# Minibinder variants against an archaeal HTH arsR-type domain-containing protein

The target was an HTH arsR-type domain-containing protein from Archaea.

Target sequence: MVQQIILRNLEKPQIKSLEEDLLWFCDSFGFSSGRDTENTANKIIFSLLEKLSNDELSSTEYLAEDLDMKIPRINHHLRNLNDSGLLYRKKRLIYLRGGSLKAAVKEMRKDSERILDELENIAEEIDSMMGLKNR

Starting binder sequence: DDDDDASSKAFMDMEITESPSKDGKKRNYEVVLTLPSPDGKFSSRQRRLFFQFAFVMQILLQELPDMSPEDAQKQMALMQALAQAFNRILN

Backbone model:
Amino acid sequence: MVQQIILRNLEKPQIKSLEEDLLWFCDSFGFSSGRDTENTANKIIFSLLEKLSNDELSSTEYLAEDLDMKIPRINHHLRNLNDSGLLYRKKRLIYLRGGSLKAAVKEMRKDSERILDELENIAEEIDSMMGLKNR
Amino acid sequence: DDDDDASSKAFMDMEITESPSKDGKKRNYEVVLTLPSPDGKFSSRQRRLFFQFAFVMQILLQELPDMSPEDAQKQMALMQALAQAFNRILN
Repeated sequence: MVQQIILRNLEKPQIKSLEEDLLWFCDSFGFSSGRDTENTANKIIFSLLEKLSNDELSSTEYLAEDLDMKIPRINHHLRNLNDSGLLYRKKRLIYLRGGSLKAAVKEMRKDSERILDELENIAEEIDSMMGLKNR
Repeated sequence: DDDDDASSKAFMDMEITESPSKDGKKRNYEVVLTLPSPDGKFSSRQRRLFFQFAFVMQILLQELPDMSPEDAQKQMALMQALAQAFNRILN
């Protein structure tokens, strides 16, 4: 089995709307990439945000009913969104990390800084093996 | 979580493609990241690292159209070097 992410440089939306902003958001993070021809990730995130705007949380079952999709299809996208760091599940409810879309993006940025820290550790290891000491 | 991980060595492949925009005024870039599953499974750690790496690549990818062609080529080479380093982190 192959997992694939397709990323493209995107132009800013020319029409200012929630729908276009959310599509741009999902495309920018690769949530809609590859085989999601129906923008399912976009629809899931929009449904979560609608519920959250009413101080309510969603379940997988609610999303399946709301979007008229089968649960395994919803779970596929939720797993990718969870692995990306945007959301998590707890006791069958779905949470945005940090409680909002902005906060979730801030957490995802912290995650990316950690991988850069690990790359720096590898670079230091290489420097030591080569006898380079530049600090 | 489930750090099980008797997974075999993972290998991520990255392909960067440049193409002209429809009006010819800009350069468009596409990055395809592929993580094959030789055993049919990935660990939770490998999946998280893969998405985290993708976000770093999106940041670098988004800058390419605004760079000179020479600077864009240097940044694409940096992205490939980061992909090689990332494969060491995966394993």

Every structure and binding effect described here was predicted by computation, not measured.

## 1. L33F/S37M

In the binder's second strand, L33 and S37 made backbone hydrogen bonds with target I5 and M1. Under L33F/S37M, predicted binding was unaffected, and the starting design remained the current lead. F33 kept its bond and added packing against target I5 and L7, while M37 lost the bond to M1. Gain and loss may have cancelled.

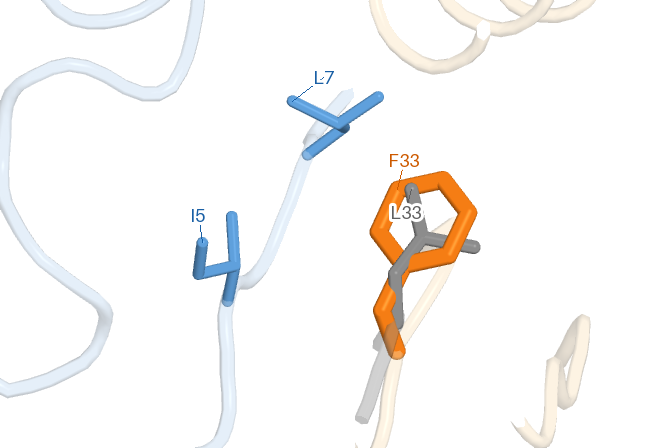
L33F beside target I5 and L7, with the old side chain gray, the new one orange and target residues blue. The close-ups each come from a single predicted structure, whose polar contacts are dashed; the text goes by what most predictions agree on, which may be fewer bonds.

## 2. F51W

F51, in the binder's first helix, lay against target I5, N80, D83 and S84. Relative to the current lead, F51W made a better predicted binder, and it was carried forward. Tryptophan kept those contacts and also reached target G30 and F31, so its larger ring probably filled the site more completely.

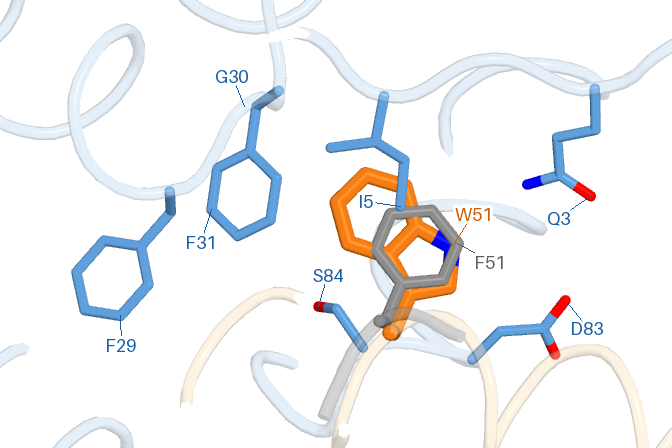
F51W among target I5, G30, F31, D83 and S84.

## 3. M57I

M57, in the same helix, only grazed target L7. Placed in the current lead, M57I left predicted binding where it was and was not kept. Isoleucine did pack against L7, but that contact apparently added little.

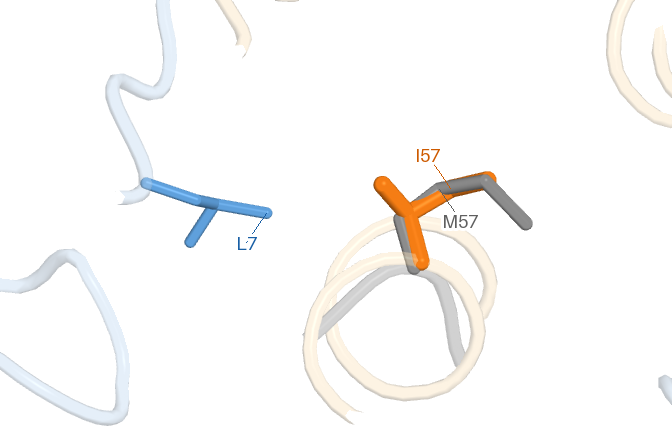
M57I next to target L7.

## 4. F55L

First-helix F55 rested on target F29, S84 and M108. Under F55L, computed binding was essentially unchanged, and the lead stood. Leucine retained only the F29 contact, suggesting that the ring's wider reach was dispensable.

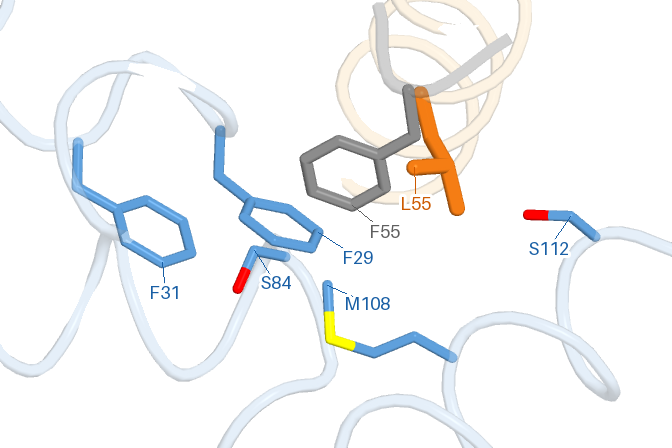
F55L with target F29, S84 and M108.

## 5. L49K/Q58I

In the first helix, L49 brushed target I115, and Q58 lay against target L7 and S28. L49K/Q58I improved predicted binding over the current lead and replaced it.

K49 packed against I115 and formed a salt bridge with target E118, a pairing suited to lysine's hydrocarbon stem and charged tip. I58 touched target L7 and F29, while binder Q62 lost its hydrogen bond to the backbone of target L10. The salt bridge plausibly helped, but neither swap was tested alone.

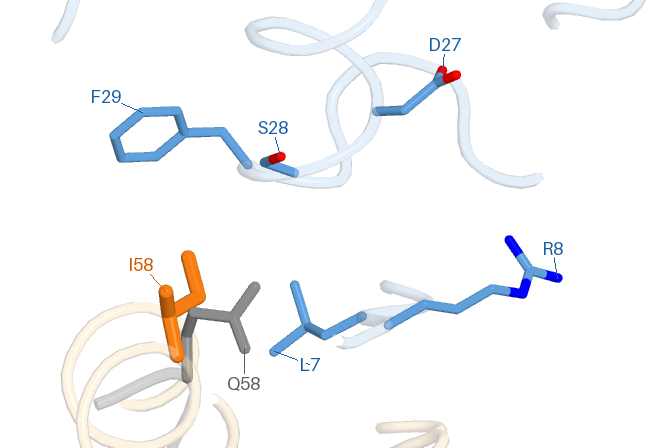
Q58I near target L7, S28 and F29.

## 6. V56L/I89H

First-helix V56 contacted target S112 and L116, and second-helix I89 contacted target E118, L119 and I122. In the current lead, V56L/I89H shifted predicted binding unfavorably and was dropped. L56 kept only L116. H89 hydrogen-bonded to E118 but left L119 and I122, and binder F86 lost target I115. Poorer cover of this hydrophobic surface was a likely cause.

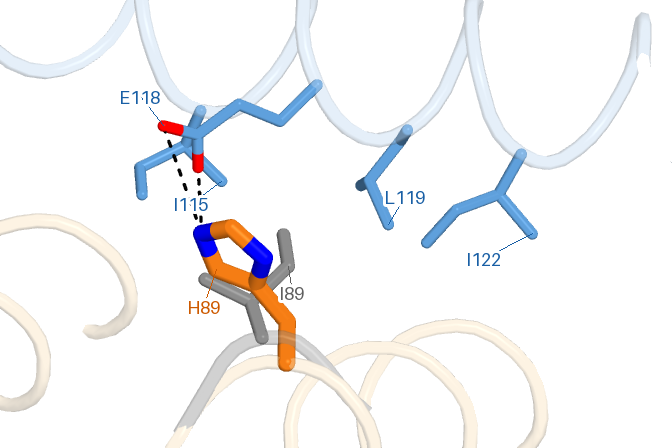
I89H facing target I115, E118, L119 and I122.

## 7. V56T/I89F

This mutant again replaced V56, on target S112 and L116, and I89, on target E118, L119 and I122. Under V56T/I89F, modelled binding was unaffected, and the lead stayed. Threonine, shaped much like valine, preserved its contacts, while F89 kept isoleucine's and added target I115. Maintaining this packing seemed to matter more than extending it.

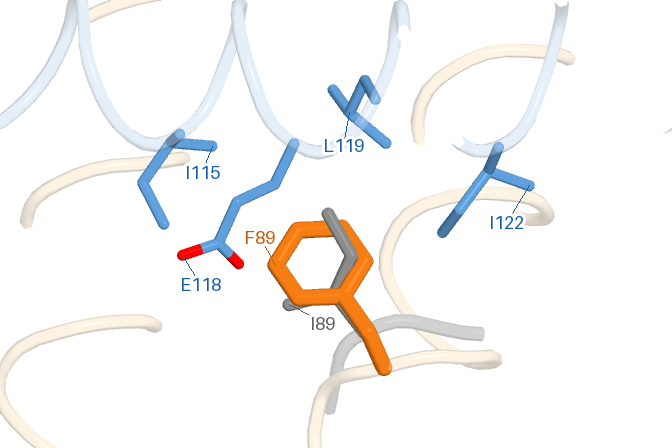
I89F facing target I115, E118, L119 and I122.

## 8. E30V/F50R/F55Y

Strand residue E30 touched target I6 and formed a salt bridge with target R8. In the first helix, F50 covered target Q3 and I5, and F55 met target F29, F31, S84 and M108. Relative to the current lead, E30V/F50R/F55Y made a poorer predicted binder and was set aside.

The salt bridge disappeared, as did the bond between binder S37 and target M1. R50 and Y55 hydrogen-bonded to the target backbone at Q3 and S84, apparently without compensating. No single swap could be blamed.

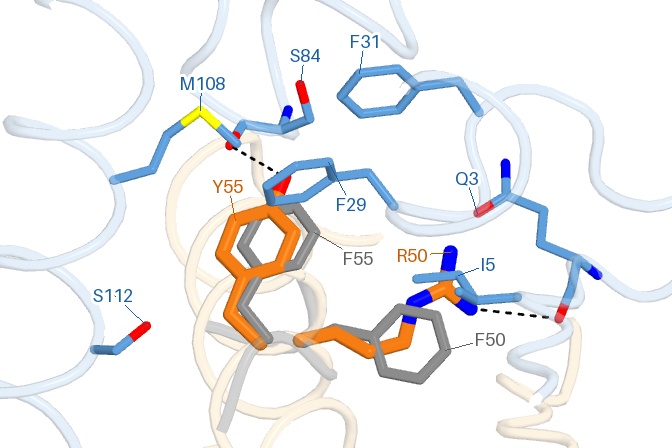
F55Y and F50R with target Q3, I5, F29, S84 and M108.

## 9. L33R/R48G

The L33 backbone paired with target I5, and first-helix R48 leaned on target D83. Introduced into the current lead, L33R/R48G weakened predicted binding sharply and was discarded. R33 lost the pairing, G48 hardly reached D83, and binder V32 and S37 lost their contacts with target I6 and M1. A charge beside hydrophobic residues may have loosened the strand, and glycine may have destabilized the helix.

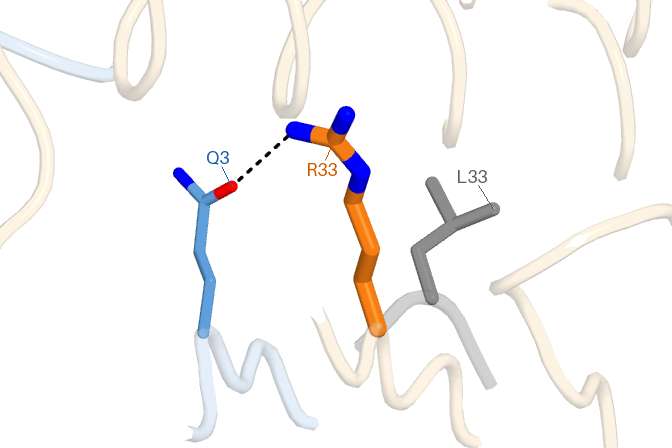
L33R near target Q3, with the old binder superimposed on the new pose.

## 10. R27S/E30K/D39E

R27 skimmed target N9, E30 formed its salt bridge with target R8, and loop residue D39 had no stable contact. Under R27S/E30K/D39E, predicted binding held level, and the lead was retained. K30 still packed against target I6 and R8 despite facing a like charge, and binder K26 lost its salt bridge to target E11. Neither bridge appeared essential.

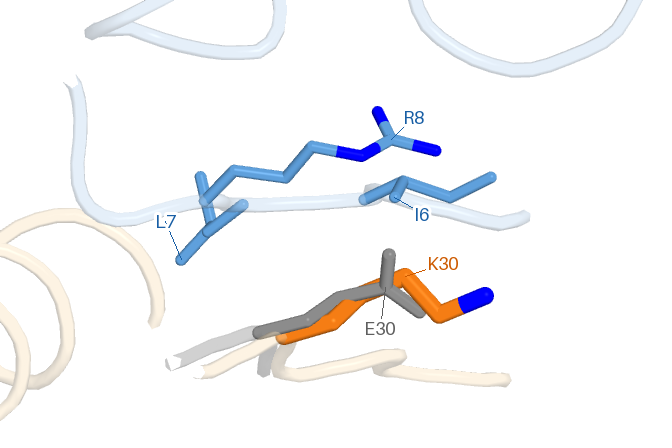
E30K beside target I6, L7 and R8.

## 11. T34N/W51R/I58Q

Strand residue T34 touched target V2 and hydrogen-bonded to target Q4. W51 filled the site around target I5, F31 and S84, and I58 met target L7 and F29. Against the current lead, T34N/W51R/I58Q made a far poorer predicted binder and was not kept.

N34 retained both partners, and Q58 bonded to the backbone of target R8. R51 bonded to the backbone of target G30 but lost target F31 and N80. Replacing the ring with a charge was the likeliest cause, though it was not isolated.

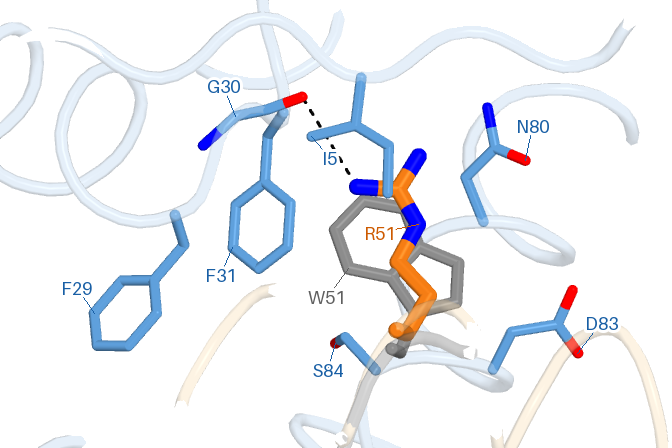
W51R among target I5, G30, F31, N80, D83 and S84.

## 12. Q52A

First-helix Q52 touched target D111 and I115, and its backbone hydrogen-bonded to target S112. Placed in the current lead, Q52A left computed binding about the same, so the lead did not change. Alanine gave up only I115, while binder R48 gained contacts with target G85 and D111 and a bond to the backbone of target D83. The glutamine side chain seemed expendable.

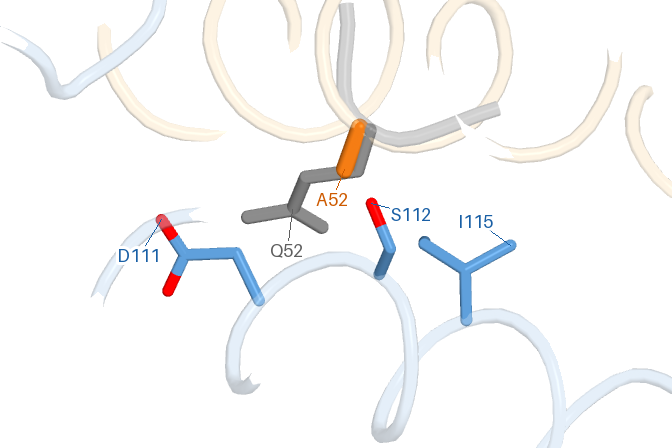
Q52A opposite target D111, S112 and I115.

## 13. Q52A/F55T/I58Q

Q52 contacted target D111, S112 and I115; F55 met target F29, F31, S84 and M108; and I58 met target L7 and F29. Under Q52A/F55T/I58Q, predicted binding was better, and this mutant became the current lead.

T55 made only glancing contact, while the restored Q58 touched target S28 and hydrogen-bonded to the backbone of target R8. Binder R48 gained the same contacts as under Q52A alone, where they had brought no improvement. The smaller residue at 55 may have let the helix settle with Q58 in place, but the contacts did not clearly explain the gain.

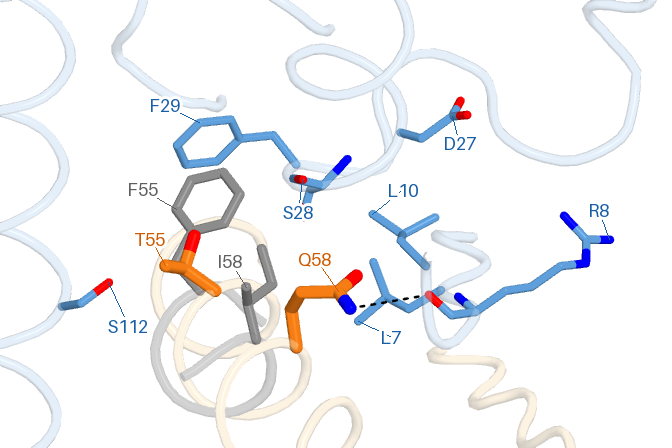
I58Q and F55T with target L7, R8, S28, F29 and S112.

## 14. E30N/F50E/L61F

E30 paired with target R8, F50 covered target Q3 and I5, and first-helix L61 touched target L7 and R8. Relative to the current lead, E30N/F50E/L61F made a much poorer predicted binder and was dropped.

F61 added target N9, but N30 lost the salt bridge and E50 held no lasting contact. Binder R47 also lost its bridge to target D83. Since mutant 10 had tolerated losing the R8 bridge, suspicion fell mainly on the carboxylate replacing the ring at 50.

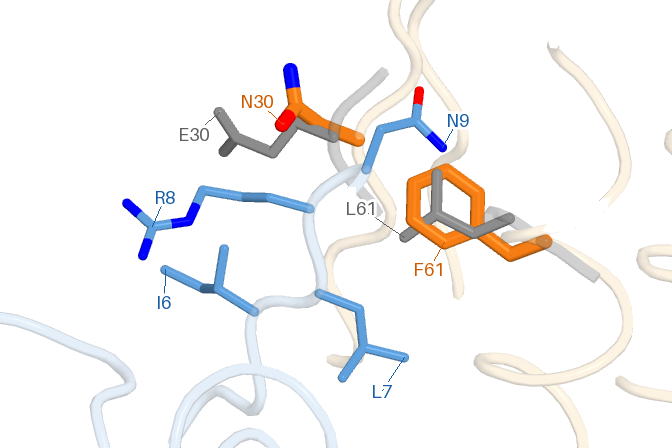
L61F and E30N along target I6, L7, R8 and N9.

## 15. S37F/W51F

S37 paired with the backbone of target M1, and W51 reached across its site to target G30. In the current lead, S37F/W51F shifted modelled binding unfavorably and was not adopted. F37 lost the M1 bond, and F51 lost G30. Mutant 1 had tolerated losing that bond and mutant 2 had favored tryptophan, so the smaller ring probably contributed.

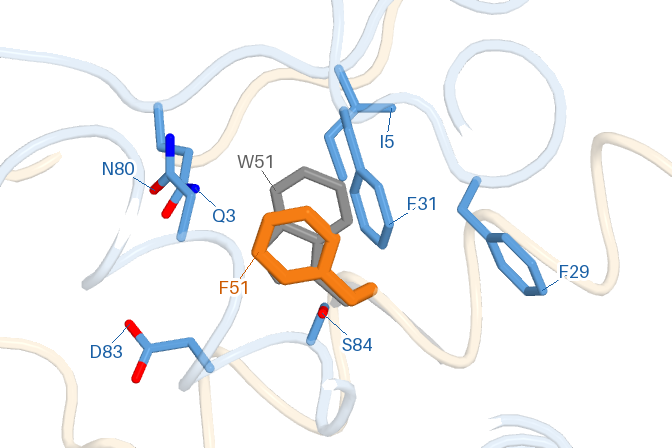
W51F among target I5, F31, N80, D83 and S84.

## 16. D1S/T34Q

The binder's terminal D1 had no stable contact, and T34 hydrogen-bonded to target Q4. Under D1S/T34Q, predicted binding was unaffected, and the lead stood. S1 remained unengaged, while Q34 exchanged the Q4 bond for packing against target V2, apparently an even trade.

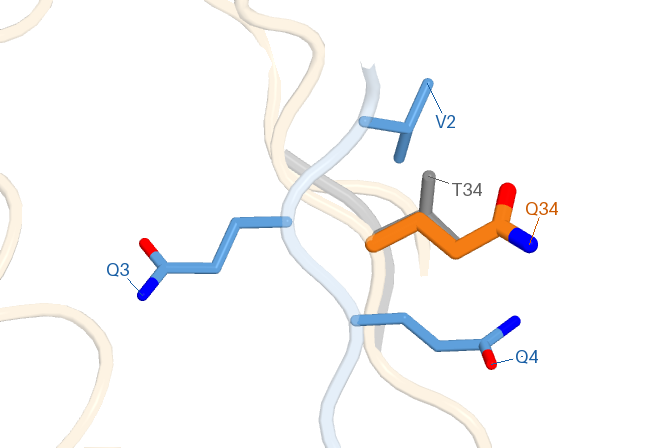
T34Q beside target V2, Q3 and Q4.

## 17. T34N/F50L

T34 bonded to target Q4, and F50 lay over target Q3 and I5. Compared with the current lead, T34N/F50L made a poorer predicted binder and was set aside. N34 kept the bond and added target V2, while L50 still touched Q3 and I5. The contacts left the decline unexplained, though leucine may have covered the strand less fully than a flat ring.

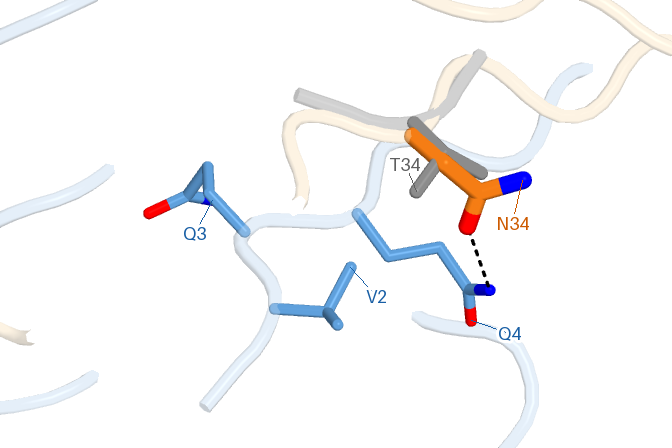
T34N beside target V2, Q3 and Q4.

## 18. D1S/W51G

D1 had no regular partner, whereas W51 contacted target I5, G30, F31, N80, D83 and S84. Placed in the current lead, D1S/W51G greatly weakened predicted binding and was discarded. Glycine retained only a faint contact with D83. D1S had been tolerated in mutant 16, so the emptied tryptophan site was very likely responsible.

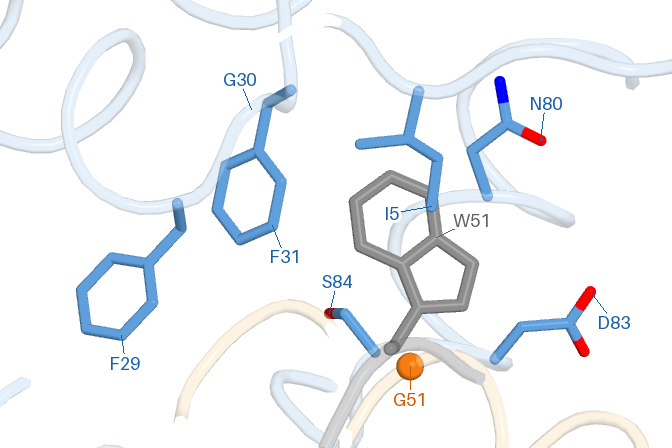
W51G among target I5, G30, F31, N80, D83 and S84.

## 19. K49F/F50I

K49 lay against target I115 and formed a salt bridge with target E118, while F50 covered target Q3 and I5. Under K49F/F50I, predicted binding was far worse, and the lead was retained. F49 kept I115 but lost the bridge, I50 scarcely reached I5, and binder S37 lost its bond to target M1. Either swap, or both, could have caused the decline.

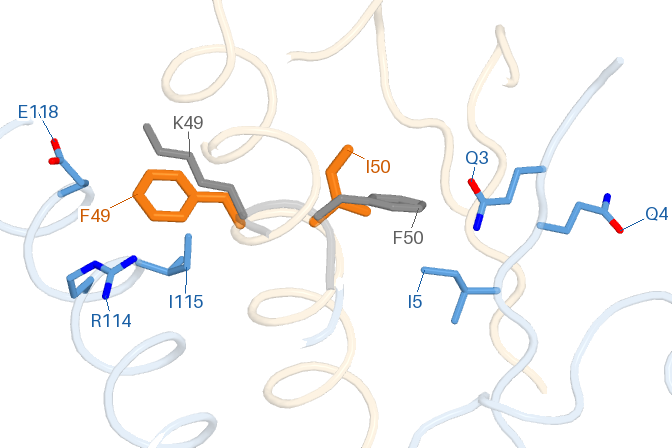
K49F and F50I with target Q3, I5, I115 and E118.

## The best design

Mutant 13 was the best overall, with a confidently modelled interface and far better predicted binding than the start. It carried L49K/F51W/Q52A/F55T, position 58 having returned to glutamine.

Final binder sequence: DDDDDASSKAFMDMEITESPSKDGKKRNYEVVLTLPSPDGKFSSRQRRKFWAFATVMQILLQELPDMSPEDAQKQMALMQALAQAFNRILN

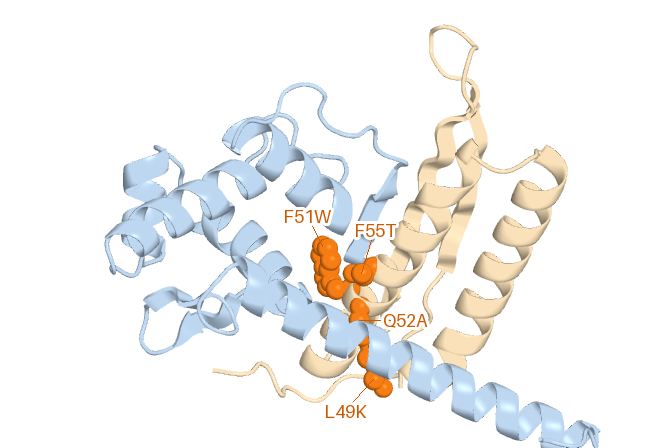
The final complex, with the target pale blue, the binder pale orange and side chains that differ from the start as orange spheres.

## What this target wants from a binder

The predictions favored a binder strand paired with the target's N-terminal strand, through backbone bonds from binder Y29, V31, L33, L35 and S37 to target N9, L7, I5, Q3 and M1. A hydrophobic residue, leucine or phenylalanine, suited binder position 33.

The clearest side-chain preference was for tryptophan at binder position 51, between target I5, G30, F31 and the helix bearing N80 to S84. Phenylalanine was favored at 50, over target Q3 and I5: every mutant replacing it fared worse, although each carried other swaps.

Along the target helix from D111 to I122, the favored designs had lysine at binder position 49 opposite target E118, and a hydrophobic residue at 89 against target L119 and I122. Valine or threonine fitted at 56. Small residues at 52 and 55 did well in combination with glutamine at 58, so more packing was not always better.

The predictions argued against arginine or glycine at 51 and, less directly because the swaps came in groups, against a charge at 33 or 50, glycine at 48, phenylalanine at 49 and histidine at 89. Extra packing at 57 and the salt bridges from binder K26 and E30 appeared to matter little.